Interviewer: The target is the Trm112 family protein from Amycolatopsis: MTLDRHLLTVLACAIDKHALLYFADDQILYNPRLRRLYRIESGIPMMRADLASPVDEPRHRDLVRRAPAEASATLGESVDAVVSTVD

The starting minibinder is: MKKLLEALLYALGRESFGMKKGENILDVFFNTLETAVEKYEKNPEKILEKLDSLSKYIESRKKKASGREKKIYSKQLKFIKEMKKEVRKEMQ

Computed backbone of the complex, before any changes:
Amino acid sequence: MTLDRHLLTVLACAIDKHALLYFADDQILYNPRLRRLYRIESGIPMMRADLASPVDEPRHRDLVRRAPAEASATLGESVDAVVSTVD
Amino acid sequence: MKKLLEALLYALGRESFGMKKGENILDVFFNTLETAVEKYEKNPEKILEKLDSLSKYIESRKKKASGREKKIYSKQLKFIKEMKKEVRKEMQ
Repeated sequence: MTLDRHLLTVLACAIDKHALLYFADDQILYNPRLRRLYRIESGIPMMRADLASPVDEPRHRDLVRRAPAEASATLGESVDAVVSTVD
Repeated sequence: MKKLLEALLYALGRESFGMKKGENILDVFFNTLETAVEKYEKNPEKILEKLDSLSKYIESRKKKASGREKKIYSKQLKFIKEMKKEVRKEMQ
């Protein structure tokens, strides 16, 4: 199930308040800067800092690699803009 | 505007809309308002735009809901309407 398009325009990371990467197949919102993900359950993202899960290096690299083809960015940002902030 | 947004966050934090804690959309509401406080406090049109988008999301969920959920979403939509009204009062 795809997240509501209006919701994508309002969501930000609960920790740093910047845009997230939405992966529909994985049902997550991912912060590649802090390597934290938020789960989406029944169309509702669990947008609390204490509900963010850490992401290890291999999964981080996989998500970043997949982002251009598979992700959308929140807050009206582009995927390229969000990924370009990651070194 | 920052004081208003903080007051709205406080009011929202006391609101359950008849839901159990952690089982509802309140995290999305808080995320939206917290972001507004941090990023958009000097741009009330952007705040209104975000609140309008949140309303459209809740409306889409309400269309698919029944019974208890539908009543909850109606209360949430009313709460957002009041938030937008307060933001507009701060604009001139």

Designer: The structures and binding effects here are all computed, with nothing measured in the lab.

Interviewer: What does K50→M + R61→S do to the binder?

Designer: Predicted affinity is about unchanged. In helix 3, methionine keeps lysine's contact with target V10 but cannot hydrogen-bond to the target's T9 backbone, and serine loses arginine's contact with target I44. Binder V28 gains target L11, which may compensate. The starting sequence remains the working design.

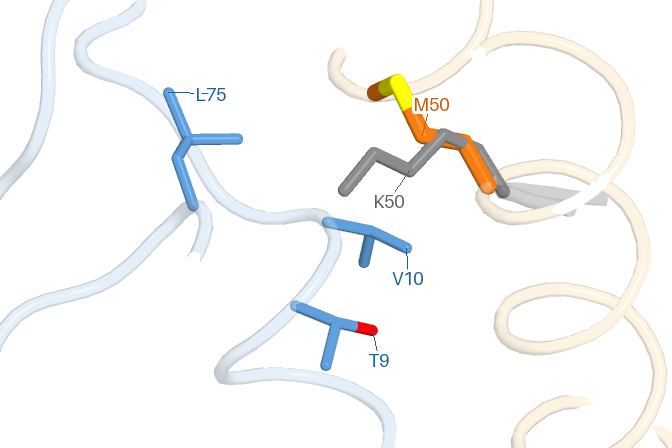
K50→M beside target T9, V10 and L75, with the old side chain gray, the new one orange and target residues blue. Only one of the repeated predictions is pictured each time, with dashes for its possible hydrogen bonds; the description keeps to bonds found in a majority of the models.

Interviewer: And S53→D + Y57→T?

Designer: This is expected to be a much weaker binder, with no reliable placement on the target. In helix 3, S53 hydrogen-bonds to target T9, while Y57 lies against target D4 and L7. Threonine offers far less surface than the ring, and aspartate may be repelled by target D4.

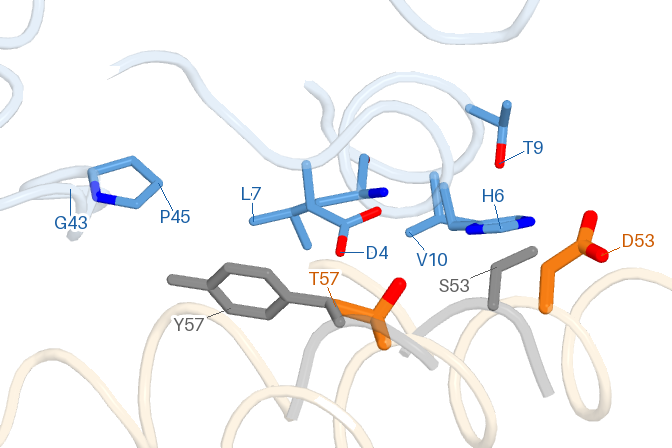
S53→D + Y57→T with target D4, H6, L7 and T9.

Interviewer: What about E38→I + R61→W?

Designer: The calculation strongly disfavors it, and the binding arrangement becomes uncertain. E38, in helix 2, only grazes target K17, and R61 rests against target I44. Isoleucine removes a charge complementary to that lysine, and rigid tryptophan may not fit where flexible arginine does.

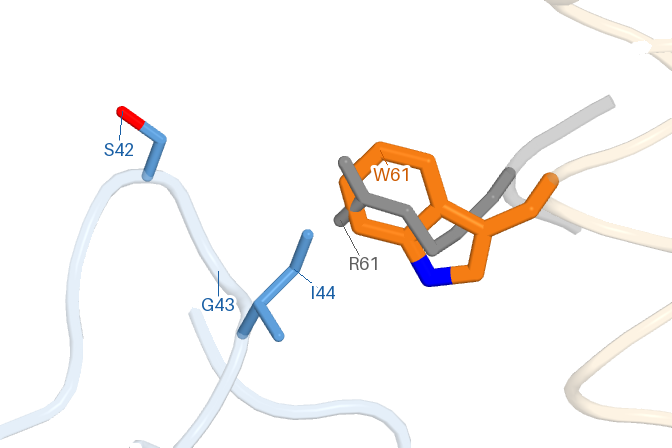
R61→W near target S42, G43 and I44.

Interviewer: How does D27→K + E34→Q fare?

Designer: Predicted affinity falls sharply, and no dependable complex emerges. Both helix 2 acids face positive target residues: D27 touches R48, and E34 forms a salt bridge with K17. Reversing one charge and neutralizing the other probably spoils that match.

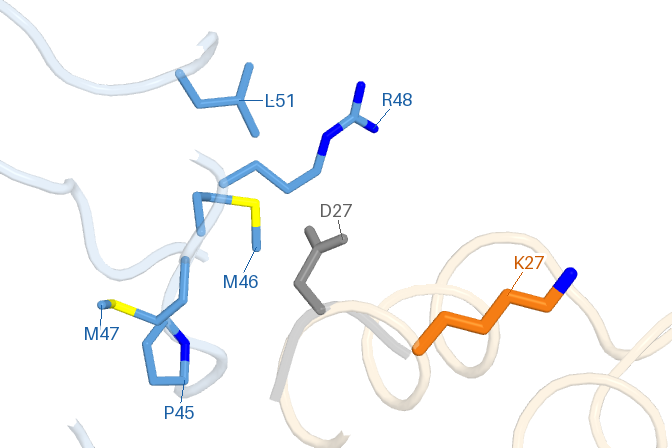
D27→K near target M46, M47 and R48.

Interviewer: What happens with T32→I + K50→R?

Designer: It is predicted to bind better and becomes the working design. Threonine in helix 2 hardly reaches target V10, whereas isoleucine settles against it, a natural hydrophobic pairing. Arginine keeps lysine's V10 contact and moves the hydrogen bond from the target's T9 backbone to that of V10. Either could supply the gain, which comes even though binder E34, T35 and K39 lose their links to target K17, A12 and H18, respectively.

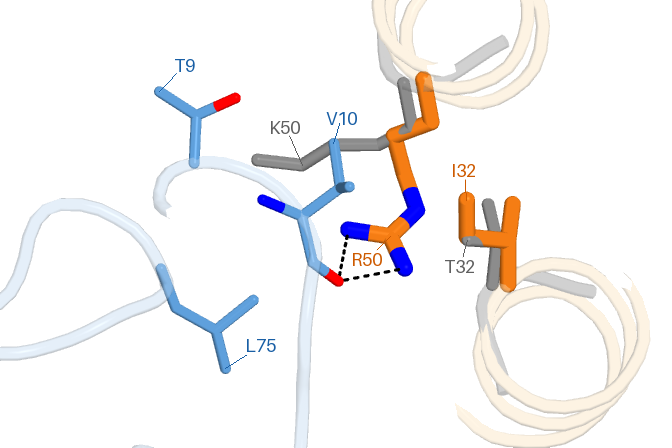
T32→I + K50→R around target T9, V10 and L75.

Interviewer: From there, what does D27→Y + I32→L do?

Designer: The predicted effect is strongly negative, leaving the binder's position unclear. D27 lies against target M47 and R48, and tyrosine trades its charge for bulk. Leucine is hydrophobic like isoleucine but branches differently, so it may fit target V10 less well.

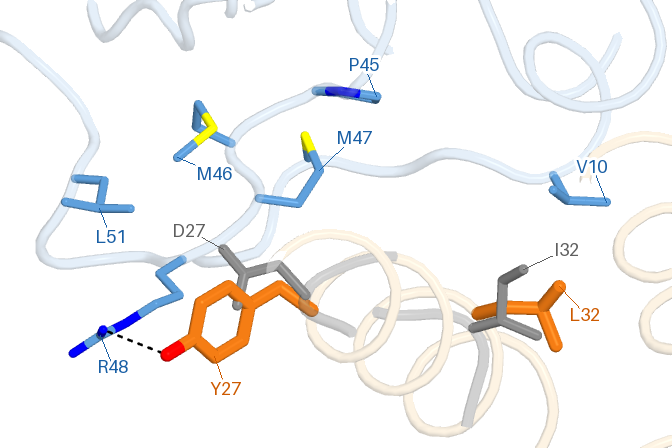
D27→Y + I32→L with target V10, M47 and R48.

Interviewer: And I32→L + K56→T?

Designer: It is predicted to bind far worse, again without a trustworthy complex. K56, in helix 3, lies along target H6, which short threonine may not reach. Leucine at 32 is shared with the previous design, making it suspect, though it never appears alone.

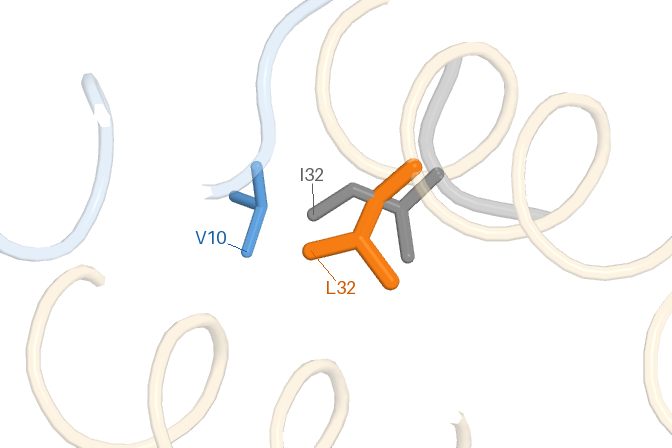
I32→L beside target V10.

Interviewer: What comes of I25→L + N31→W?

Designer: Predicted affinity drops steeply, and the model cannot place the binder with confidence. In helix 2, I25 touches target I44, while N31 hydrogen-bonds to the target's A12 backbone and rests against its M47. Tryptophan plausibly crowds that site, though leucine's altered shape could also matter.

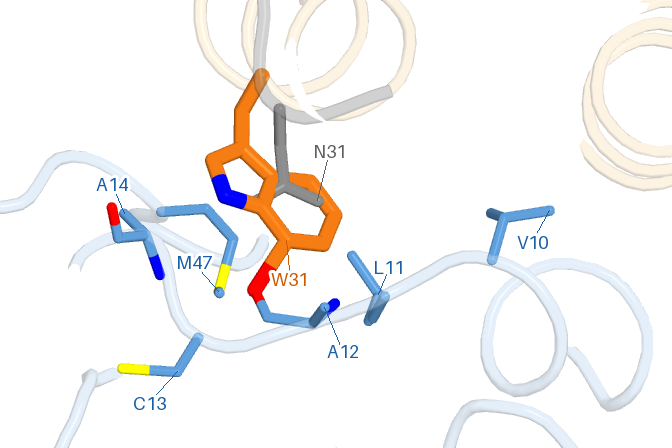
N31→W near target A12, A14 and M47.

Interviewer: How about N24→R + N31→T?

Designer: This is expected to be a much weaker binder. Arginine in helix 2 keeps asparagine's contact with target M46 and adds a salt bridge to target E41. Threonine touches target A14 and M47, hydrogen-bonding to the M47 backbone instead of A12. Binder E34 also regains target K17. The new contacts don't explain the decline, but the A12 bond may be hard to replace.

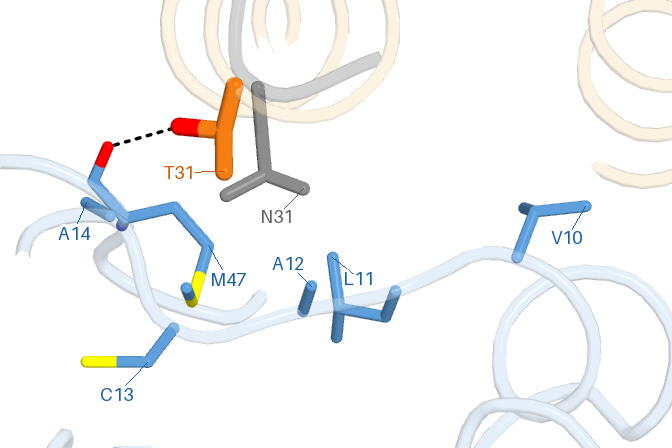
N31→T among target A12, A14 and M47.

Interviewer: What does R50→E + K56→I give?

Designer: A large fall in predicted affinity. Glutamate still touches target V10 but cannot donate arginine's hydrogen bond to the backbone, while isoleucine keeps the contact with target H6. The missing bond may contribute, but methionine at 50 also lacks one in a design that fares about as well as the start. The added negative charge, or the change at 56, may matter more.

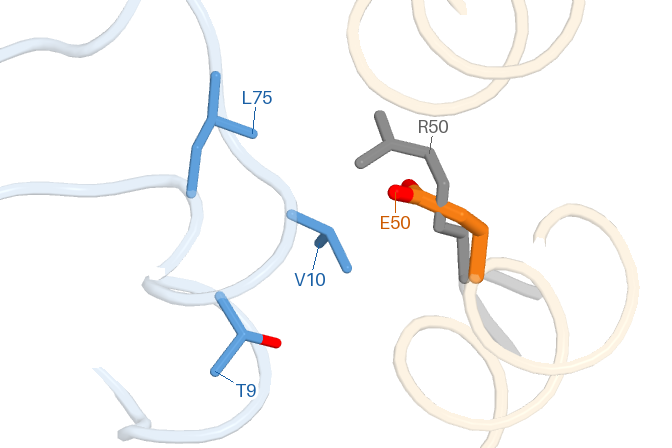
R50→E beside target T9, V10 and L75.

Interviewer: And N31→T + E34→A?

Designer: It is heavily disfavored by the calculation, with no convincing bound arrangement. E34 only brushes target K17 in the working design, so losing asparagine's bond to target A12 seems the likelier cause, although alanine also removes a potentially useful charge.

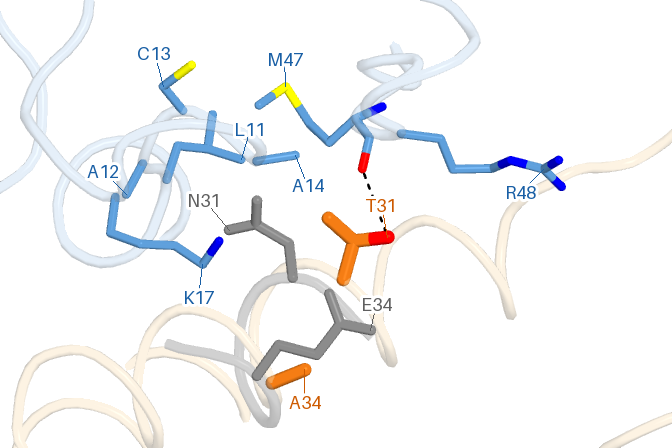
N31→T + E34→A with target A12, K17 and M47.

Interviewer: Where does N31→L + Y57→F lead?

Designer: The predicted effect is very negative. Leucine touches target A14, K17 and M47 but gives up the A12 hydrogen bond. Phenylalanine stays against target D4 and L7 but lacks the hydroxyl with which Y57 now bonds to the target's G43 backbone. Hydrophobic contact apparently cannot stand in for these polar links together.

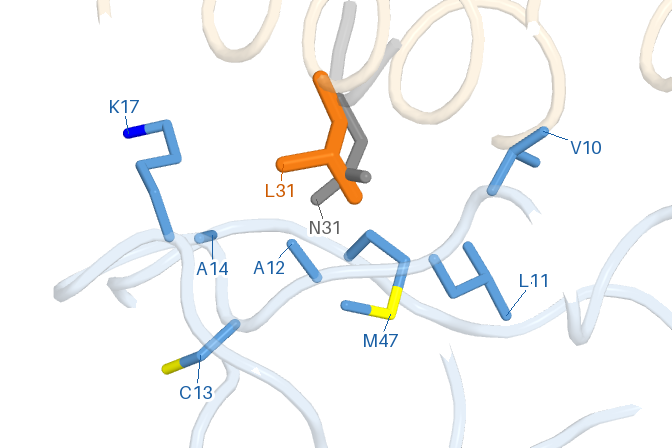
N31→L among target A12, A14, K17 and M47.

Interviewer: What about I32→A + S53→V?

Designer: It is predicted to bind much worse. Alanine still touches target V10, with less surface to offer, and valine adds V10 to serine's current contact with target H6. Further along helix 3, binder Y57, S60 and R61 lose their hydrogen bonds to target G43, D4 and S42, respectively. That suggests the helix shifts, at a cost that new helix 2 contacts don't repay.

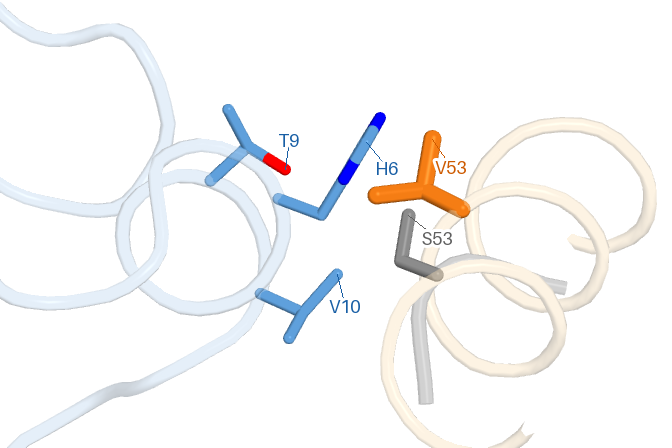
S53→V near target H6, T9 and V10.

Interviewer: How does N24→P + K39→R turn out?

Designer: Predicted affinity rises, and this becomes the working design. Proline keeps the contact with target M46 and may stiffen the start of helix 2. Further along that helix, arginine preserves lysine's contact and backbone hydrogen bond with target K17, and its broader charged tip also bonds to target H18. Binder T35 regains target A12. The two substitutions' contributions can't be separated.

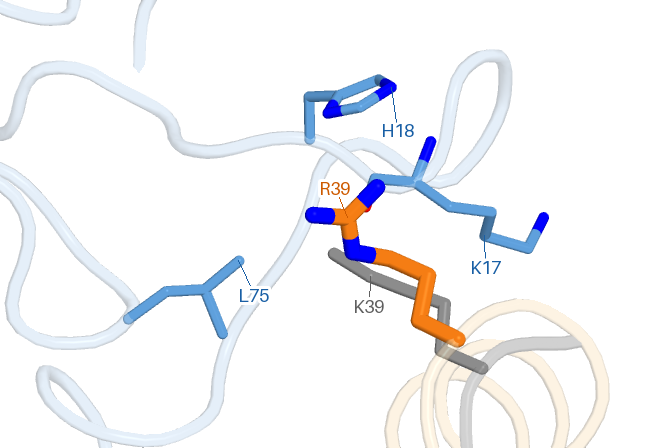
K39→R beside target K17, H18 and L75.

Interviewer: What is the effect of R50→K + E82→K?

Designer: The calculation strongly disfavors it. Lysine at 50 still touches target V10 but returns the hydrogen bond to the T9 backbone. Binder R39 gains target L75 and a salt bridge to target E77 while lying less closely against K17. Binder D27 and S53 lose target M47 and H6, respectively. Position 82, in helix 4, has no lasting target contact with either charge.

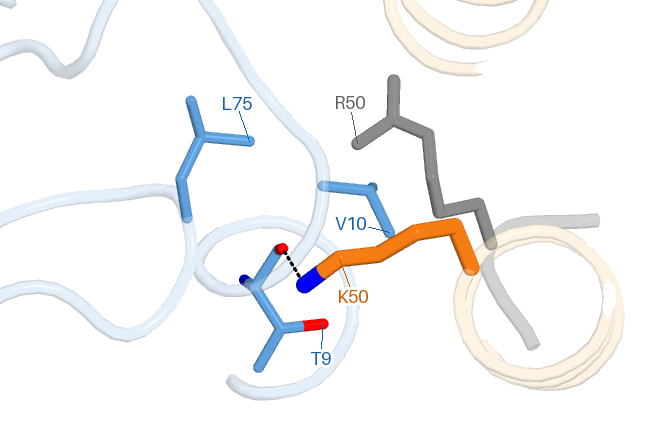
R50→K with target T9, V10 and L75.

Interviewer: And R50→K + M83→F?

Designer: It is expected to be a weaker binder, though the drop is smaller. Neither side chain at 83, in helix 4, engages the target steadily. The contacts change just as in the previous design, implicating the shared R50→K, but they don't explain the difference in size.

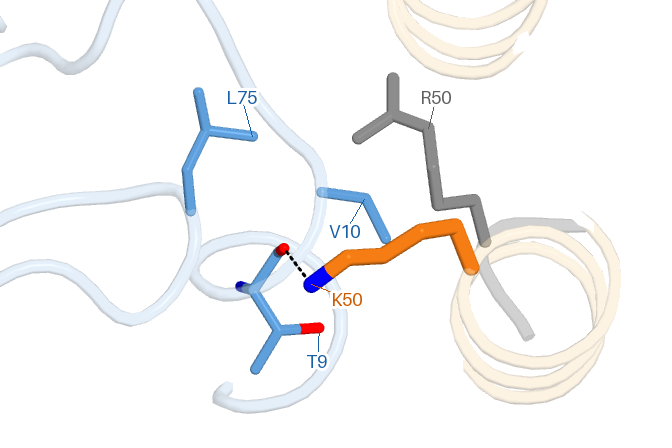
R50→K alongside target T9, V10 and L75.

Interviewer: What does L12→Y + K21→E do?

Designer: Predicted affinity falls a long way. Neither position 12 in helix 1 nor 21 in a loop makes steady target contact, before or after. Yet binder D27 loses target M47, and binder S53 loses target H6. An indirect disturbance of the binder's fold is possible, but the contacts leave the cause open.

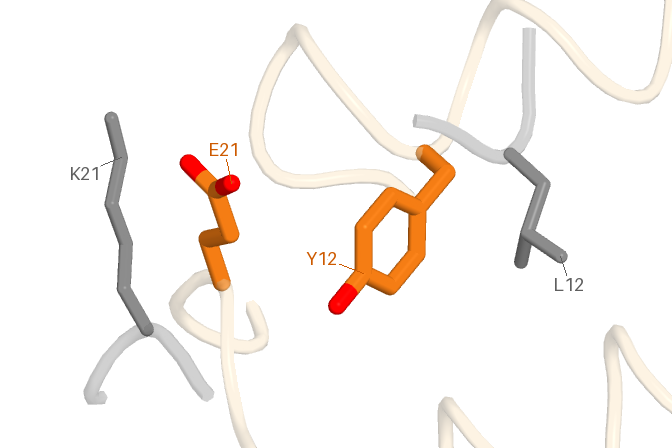
L12→Y + K21→E, with no target residue close enough to be drawn.

Interviewer: Which design is best overall?

Designer: The one carrying N24→P + T32→I + K39→R + K50→R. It is predicted to bind far better than the start, with a confidently modelled interface.

Its sequence is: MKKLLEALLYALGRESFGMKKGEPILDVFFNILETAVERYEKNPEKILERLDSLSKYIESRKKKASGREKKIYSKQLKFIKEMKKEVRKEMQ

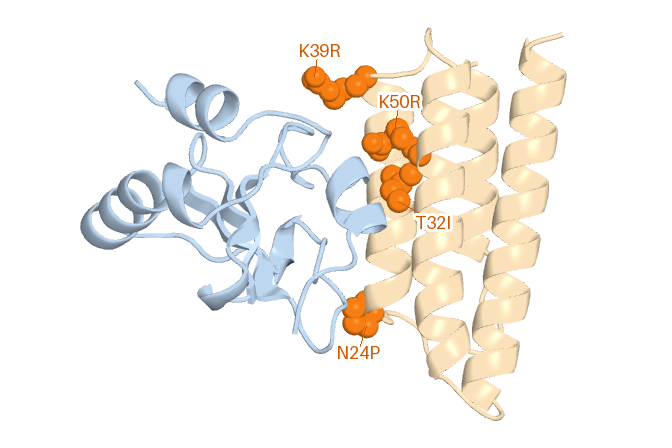
The final complex, with the target pale blue, the binder pale orange and side chains that differ from the start as orange spheres.

Interviewer: So what does this target want from a binder?

Designer: The predictions favor hydrophobic contact bordered by hydrogen bonds, many to the target's backbone. On binder helix 2, that means proline at 24 against target M46, valine at 28 against L7 and P45, and isoleucine at 32 against V10. They also favor an acid at 27 beside target R48, asparagine at 31 bonding to A12, and arginine at 39 reaching K17 and H18.

On binder helix 3, they favor arginine at 50 on target V10, serine at 53 and lysine at 56 beside H6, and tyrosine at 57 covering D4 and L7 while bonding to G43. Binder S60 and R61 add bonds to target D4 and S42.

Since the substitutions come in pairs, these preferences are inferences. The predictions argue against replacing N31, shrinking or reshaping I32, removing the acid at 27 or placing one at 50 or 53. Extra salt bridges don't ensure higher predicted affinity, and positions away from the interface aren't automatically safe to change.